The surface that the binder covers on its target, a TIGR03067 domain-containing protein from Crateriforma, is made of loops, strands and a little helix. It includes a run of acidic side chains, a hydrophobic patch and several arginines. The binder is a helical minibinder of 82 residues. Nothing here has been assayed: all structures and effects on binding are a model's predictions.

Target sequence: MKTMLILFAAGMLATLAAGDSAESDLKRMQGEWTAIDDEEKVVMVVAKTNLEYRNPKTGEWFKAEFSLDPSTSPKQINATIKDGAIDEFKGKESLGIYRFADGRLEIAACRPGETEGPKDFDDPRCRRLEFTKD

Starting binder sequence: SEKKVKELLKLVKYVEEGDIKKIKKFHRENLGLPIGWFKNQILRLAKMPKDDKKKKEKIKKFREAVEAGDEESLLDFFRNNN

Backbone model:
């Protein structure tokens, strides 16, 4: 009778850890994401705690380092702009919320530098995008 | 700057008229202006009927914020007039 009991215990721990933890959500966010913003395709690439957003039609882009707080409702994503097309935003924080729904990642975020984040996904002060994974 | 104020006053006019196409074009062409993150508020305001009292009041405040010529006045408008 080999190590079968150890594998069951490890499997249960992985299942318990996979819920709404920041590490679990961060893992789900990894990769390349696409959304449509007013008929324009936009791309977001997530690697570790870094993201890069691009709108090739307008030339808008930014790179950010982000953190997640899944203990709130809605869950929070807060990103510090490291570089981008708009120099004014460098070093400023974009406060946002996220959710996984219907196979999509929804993100709503306020302008970098605002001190109040979105109240919900219909908050008119935010940019809201629904991403699908490539 | 006076150049940015003149451009933003064009946006105020488009919003007052409800010209969604020109508003979207304005946002695409003016990436460096601070209003791109407020596109949803701007579109909601533009979609209100022209003769709506609340729209007229918000347009007046929007124009005044633009004419003040500084970024903080414009940001205060969007913070307080969702």
């Amino acid at each position: 009778m080999k190590t079968m009991l150890i594998l069951f215990a490890a499997g249960m721990l992985a299942t318990l850890a996979a819920g709404d933890s920041a590490e679990s959500d961060l893992k789900r966010m990894q990769g390349e994401w696409t959304a449509i913003d007013d008929e324009e395709k936009v791309v977001m690439v997530v690697a570790k705690t870094n993201l890069e957003y691009r709108n090739p039609k307008t030339g808008e882009w930014f790179k950010a380092e982000f953190s997640l707080d899944p203990s709130t409702s809605p869950k929070q994503i807060n990103a510090t702009i490291k570089d981008g097309a708009i120099d004014e935003f460098k070093g400023k924080e974009s406060l946002g919320i996220y959710r996984f729904a219907d196979g999509r990642l929804e993100i709503a975020a306020c302008r970098p530098g605002e001190t109040e984040g979105p109240k919900d996904f219909d908050d008119p002060r935010c940019r809201r995008l629904e991403f699908t994974k490539d | 700057s006076e150049k940015k104020v003149k451009e933003l006053l064009k946006l105020v006019k488009y919003v007052e008229e409800g010209d969604i196409k020109k508003i979207k074009k304005f946002h695409r062409e003016n990436l460096g202006l601070p209003i791109g993150w407020f596109k949803n508020q701007i579109l909601r305001l533009a979609k209100m009927p022209k003769d709506d009292k609340k729209k007229k009041e918000k347009i007046k405040k929007f124009r005044e914020a633009v004419e003040a010529g500084d970024e903080e006045s414009l940001l205060d408008f969007f913070r307080n007039n969702n």

At the start, binder Trp37 in helix 3 lies against target Phe89, Ala109 through Pro112, and Arg127. Binder Lys24, Arg28 and Lys39 form salt bridges with the target's acidic run, Asp37 through Glu40, while helix 5 meets target Arg111 and Glu114. Each mutant is built on and compared with the baseline, the best design so far.

Introducing Pro34 to Asn, Glu71 to Trp and Phe78 to Trp into the binder decreases its predicted affinity. Asn34 rests against target Glu60 and Ile86, and Trp78 only grazes target Arg111. Trp71 covers target Ile86, Glu88 and Phe89, but gives up the glutamate's salt bridge to Arg111. The bridge from binder Arg28 to target Glu40 also goes. Lost charge pairs may outweigh the new packing, though no single mutation can be blamed. The baseline stays.

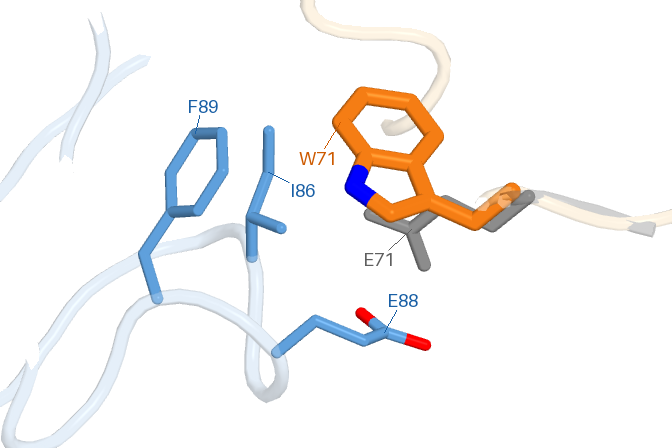
Glu71 to Trp near target Ile86, Glu88 and Phe89, with the old binder laid onto the new pose, the old side chain gray, the new one orange and target residues blue. In every panel, a dashed line is a polar contact in that particular model; the description keeps to bonds found in a majority of the models.

Leu75 to Phe is predicted to fall far below the baseline. The leucine, in helix 5, packs against target Arg111, whereas the mutant cannot be placed reliably on the target. A rigid ring may not fit the leucine's space.

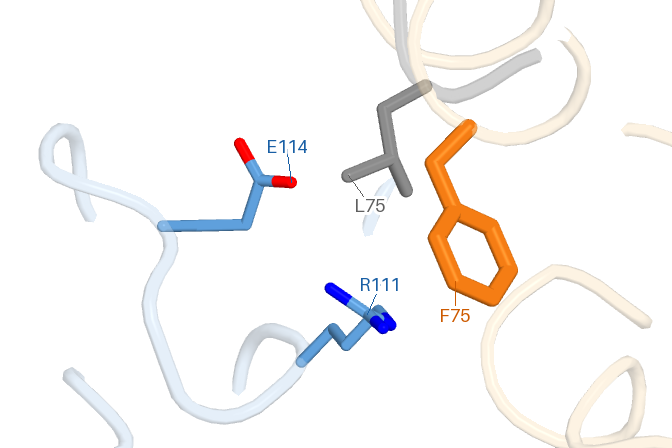
Leu75 to Phe, beside target Arg111 and Glu114.

Given Arg79 to Lys, predicted binding drops sharply. The arginine, also in helix 5, forms a salt bridge with target Glu114. Lysine keeps the charge yet yields no dependable complex, suggesting that arginine's reach or its broader hydrogen bonding matters.

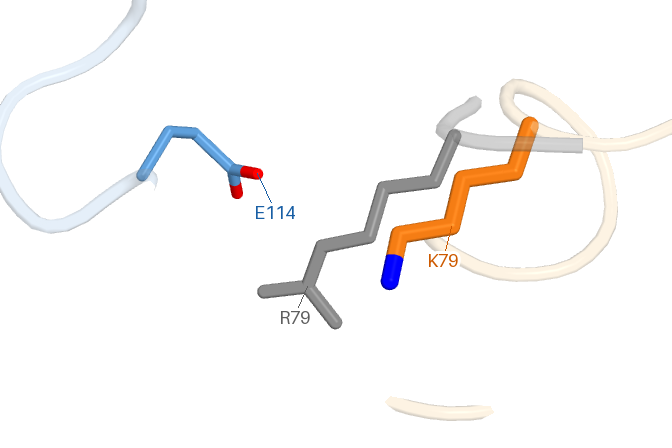
Arg79 to Lys, beside target Glu114.

With Phe38 to Glu on the binder, modelled binding is about flat against the baseline. This helix 3 position switches from packing against target Arg111 to forming a salt bridge with it. Rings and carboxylates are both good partners for arginine, so the trade may be even. The mutant is not adopted.

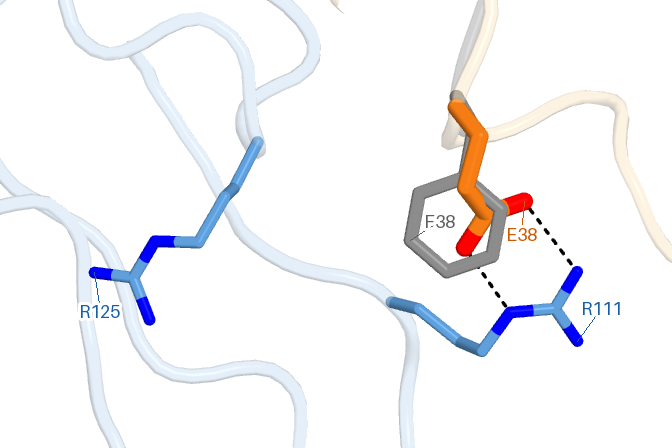
Phe38 to Glu, near target Arg111 and Arg125.

The mutant combining Leu31 to Val, Phe38 to Glu and Lys39 to His has a tighter predicted grip than the baseline. In the loop before helix 3, Leu31 touches target Glu60 and Ile86, while the smaller valine touches Gly59 and Glu60. Glu38 again pairs with target Arg111, and His39 loses the lysine's bridges to target Asp37 and Asp38. Elsewhere, binder His27, Pro34 and Asn40 gain contacts with target Thr58, Glu88 and Asp37 respectively, and binder Arg28 leaves target Glu40. Since Glu38 alone changes little, the gain probably involves the other mutations or the combination. All three enter the new baseline.

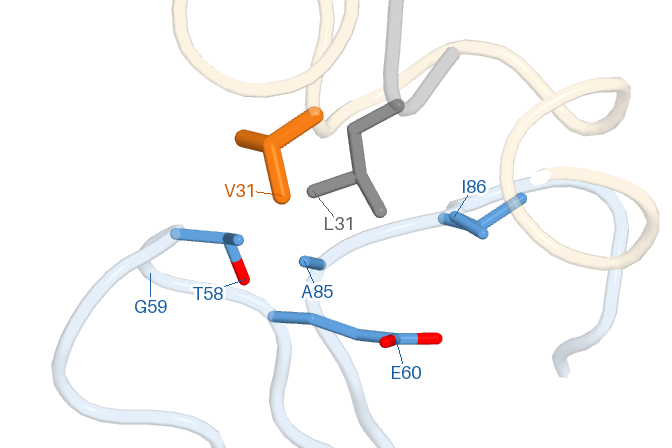
Leu31 to Val, among target Thr58, Gly59, Glu60, Ala85 and Ile86.

Carrying Glu67 to Lys, the binder is expected to bind much like the baseline. Neither side chain at this helix 4 position holds a lasting contact with the target, which may be why reversing the charge matters little. Glu67 stays.

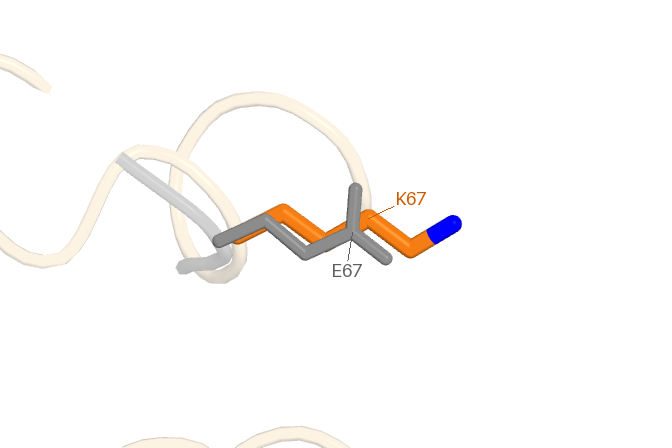
Glu67 to Lys, with no target residue close enough to draw.

Introducing Leu75 to Met greatly decreases predicted affinity. Both side chains pack against target Arg111, so the contacts do not explain the loss. Together with the phenylalanine mutant, this suggests that the site needs leucine's branched shape as well as its hydrophobicity.

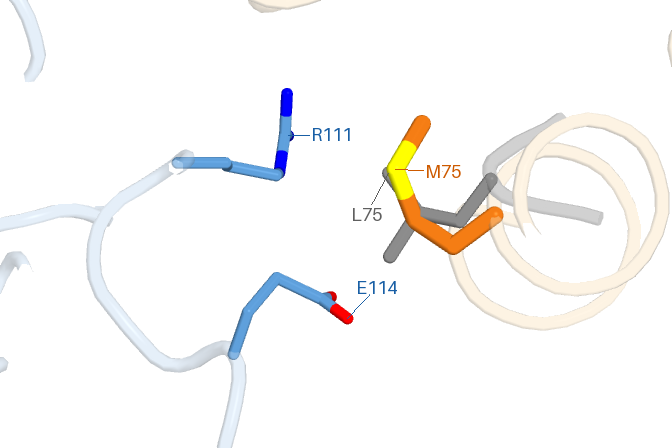
Leu75 to Met, beside target Arg111 and Glu114.

The prediction for Gly32 to Asn places it far below the baseline. Either residue at this loop position only brushes target Ala85 and Ile86, but in the mutant, binder Pro34 comes away from target Ile86 and Phe89. Glycine may permit a backbone turn that seats the proline on this hydrophobic patch.

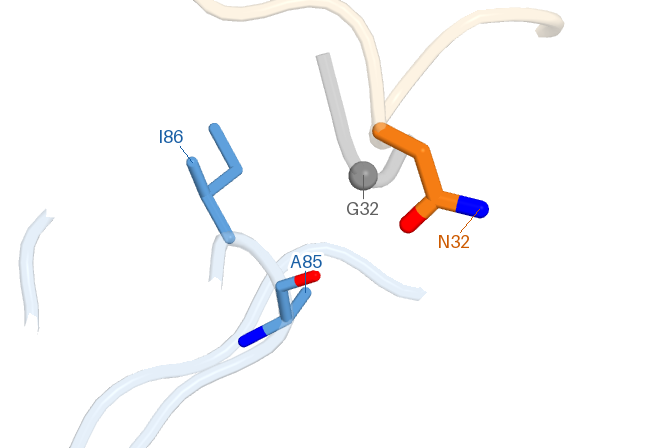
Gly32 to Asn, near target Ala85 and Ile86.

Given Lys47 to Arg, computed binding rises. Both residues reach from helix 3 to form a salt bridge with target Asp38. No new partner accounts for the gain, though arginine's guanidinium group may engage the carboxylate with better geometry. Arg47 joins the baseline.

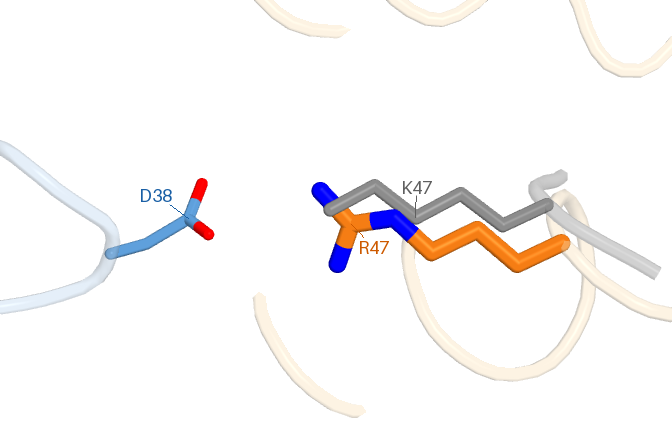
Lys47 to Arg, beside target Asp38.

With Gly32 to Met, predicted binding is far down against the baseline. The slight contact with target Ala85 and Ile86 disappears. Binder Val31 leaves target Gly59, Pro34 leaves target Glu88, and Gly36 loses its backbone hydrogen bond to target Arg127. New contacts along the acidic run apparently do not compensate. A polar and a nonpolar replacement both disturb Pro34, which again points to a loop that depends on glycine.

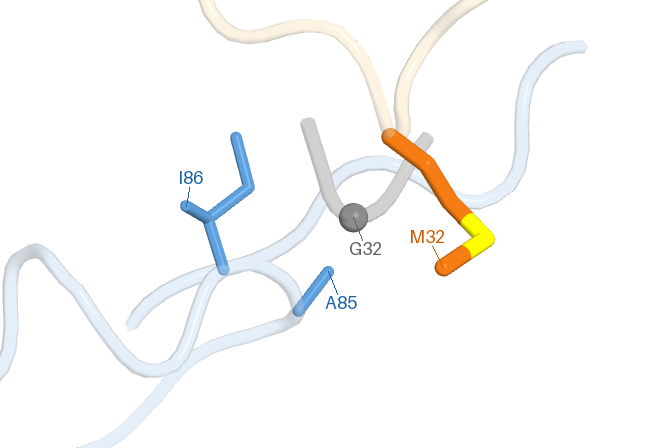
Gly32 to Met, near target Ala85 and Ile86.

The Leu33 to Gln mutant's modelled grip is far looser than the baseline's. This loop leucine has only glancing contact with target Ile86, yet the mutant has no trustworthy bound arrangement. Target contacts explain little here, and the leucine may instead support the binder's own fold.

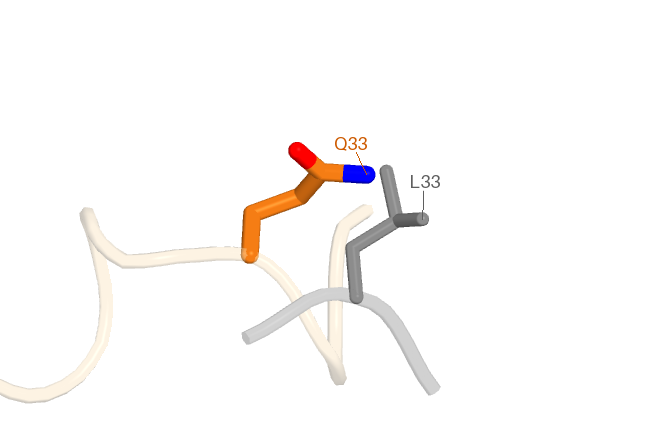
Leu33 to Gln, with no target residue near enough to show.

Carrying Val31 to Tyr, the binder is predicted to bind far worse than the baseline. Contact shifts from target Gly59 and Glu60 to Thr58 and Gly59, and binder Pro34 loses its packing on target Ile86, Glu88 and Phe89. Bulkier than valine or the original leucine, tyrosine may lever the loop off the patch.

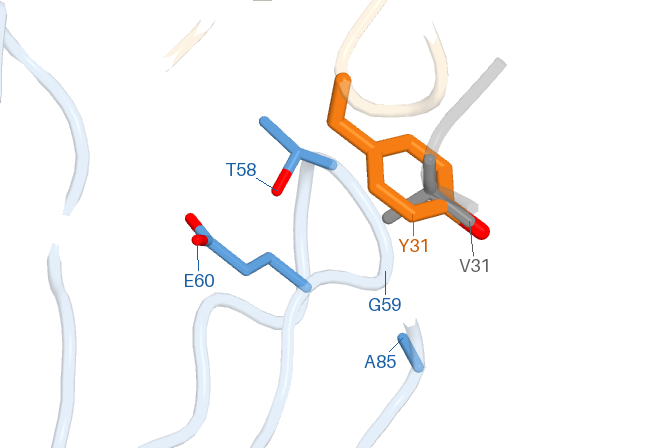
Val31 to Tyr, among target Thr58, Gly59, Glu60 and Ala85.

Introducing Lys24 to Pro sharply decreases computed affinity. In the baseline, this lysine forms salt bridges with target Asp38 and Glu39, while proline keeps no stable contact. Proline also lacks a backbone amide hydrogen, so distortion of helix 2 may add to the cost of the lost charge.

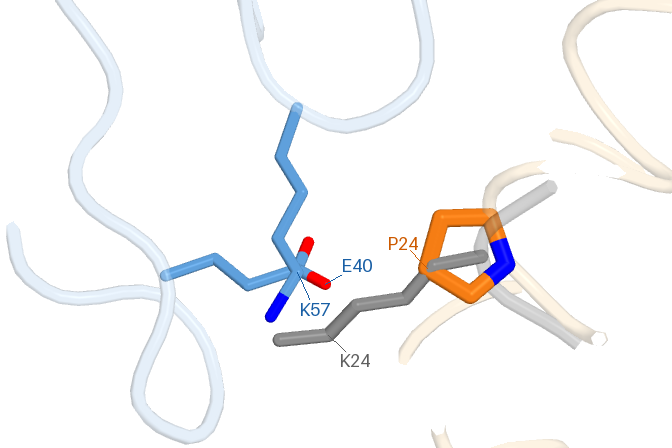
Lys24 to Pro near target Glu40 and Lys57, with the old binder laid onto the new pose.

Modelling places Gly36 to Asp far below the baseline. The glycine's backbone hydrogen bond to target Arg127 gives way to marginal contacts with target Ile86, Arg111 and Arg127, and binder Val31 and Pro34 both lose packing. Despite the nearby positive charges, this part of helix 3 seems to lack room for aspartate.

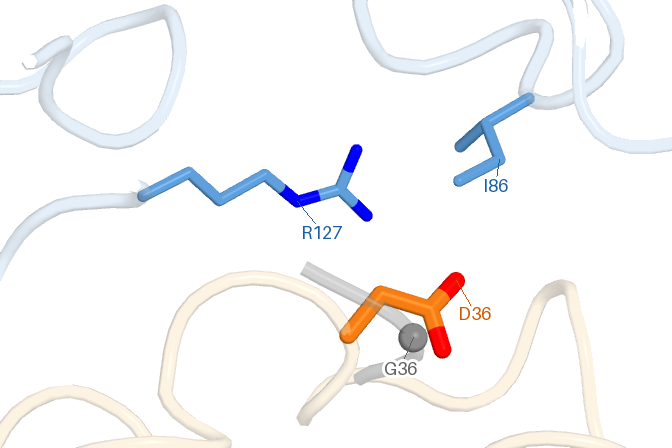
Gly36 to Asp, near target Ile86 and Arg127.

Given Ile35 to Val, Glu38 to Arg and Leu43 to Lys, all in helix 3, predicted binding drops steeply. In the baseline, Ile35 has no consistent target contact, Glu38 pairs with target Arg111, and Leu43 rests on target Asp38. The mutant's position on the target is uncertain. Repulsion between Arg38 and target Arg111 is plausible, but the three effects cannot be separated.

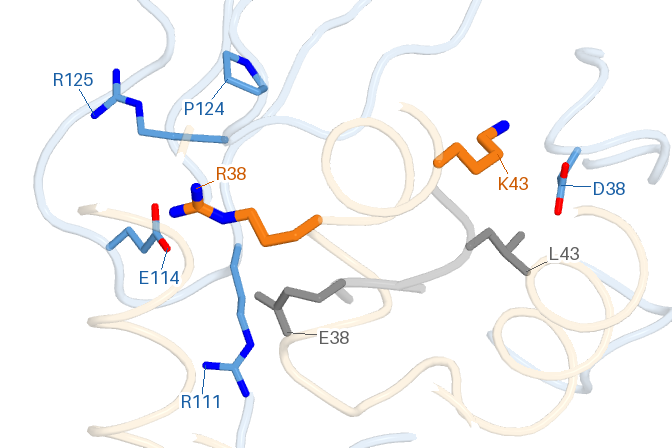
Glu38 to Arg and Leu43 to Lys, with target Asp38, Arg111, Glu114, Pro124 and Arg125.

With Pro34 to Phe, Glu71 to Asp and Leu75 to Tyr, expected binding is far down against the baseline. All three original residues engage target Arg111, through a backbone hydrogen bond, a salt bridge and packing respectively, and Pro34 also covers the hydrophobic patch. No reliable complex emerges. The result fits the earlier sensitivity of Leu75, though any of the three could contribute.

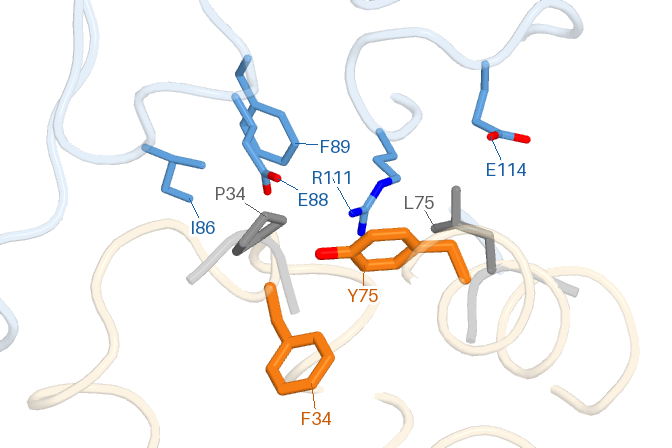
Pro34 to Phe and Leu75 to Tyr, laid onto the earlier design's pose, with target Ile86, Glu88, Phe89, Arg111 and Glu114.

The His27 to Phe mutant's predicted grip is tighter than the baseline's. The histidine, in helix 2, lies against target Thr58, while phenylalanine has no persistent target contact. The gains appear elsewhere: binder Lys24 hydrogen bonds to the backbone of target Asp38, His39 hydrogen bonds to target Asp37, and Glu38 adds packing against target Arg111. The benefit seems indirect, perhaps arising from how the binder's helices settle. Phe27 is kept.

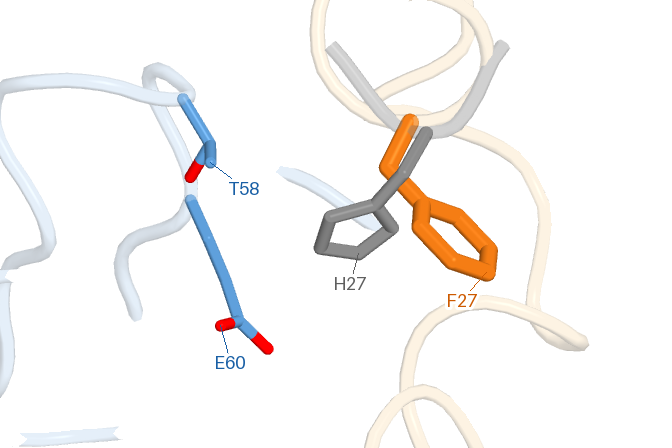
His27 to Phe, near target Thr58 and Glu60.

That mutant is the best design overall and is predicted to bind far better than the start, with a confidently modelled interface. It carries His27 to Phe, Leu31 to Val, Phe38 to Glu, Lys39 to His and Lys47 to Arg.

Final binder sequence: SEKKVKELLKLVKYVEEGDIKKIKKFFRENVGLPIGWEHNQILRLARMPKDDKKKKEKIKKFREAVEAGDEESLLDFFRNNN

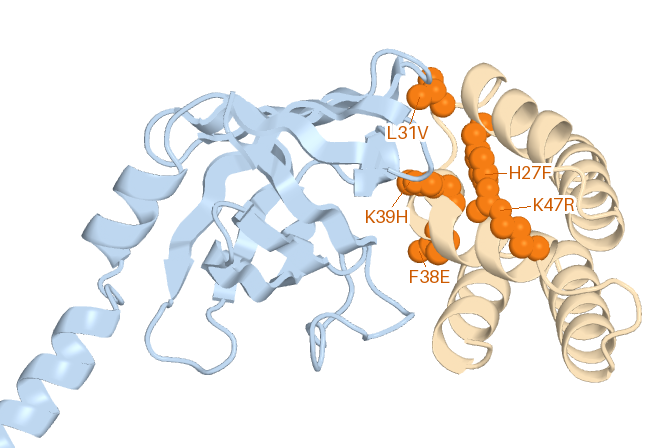
The whole final complex, with the target pale blue, the binder pale orange and side chains that differ from the start as orange spheres.

For this target, the predictions favor a binder that seats Pro34 on target Ile86, Glu88 and Phe89. Binder Trp37 makes broad contact alongside it, although no mutant tests that residue. The approach to this patch favors a compact residue at binder position 31, leucine at 33, and glycine at 32 and 36. Target Arg111 is best surrounded by binder Glu71, Leu75 and a glutamate at 38, where phenylalanine does about as well in the starting design. Target Asp38 favors the positive charges of binder Lys24 and Arg47, and target Asp37 takes hydrogen bonds from binder His39 and Asn40. Arginine is preferred to lysine at both 47 and 79, the latter facing target Glu114, and phenylalanine is preferred to histidine at 27.

The predictions argue against adding side chains at the two glycines, a large ring at 31, a polar residue at 33 and proline at 24. They also disfavor even the conservative replacements tried for Leu75 and Arg79.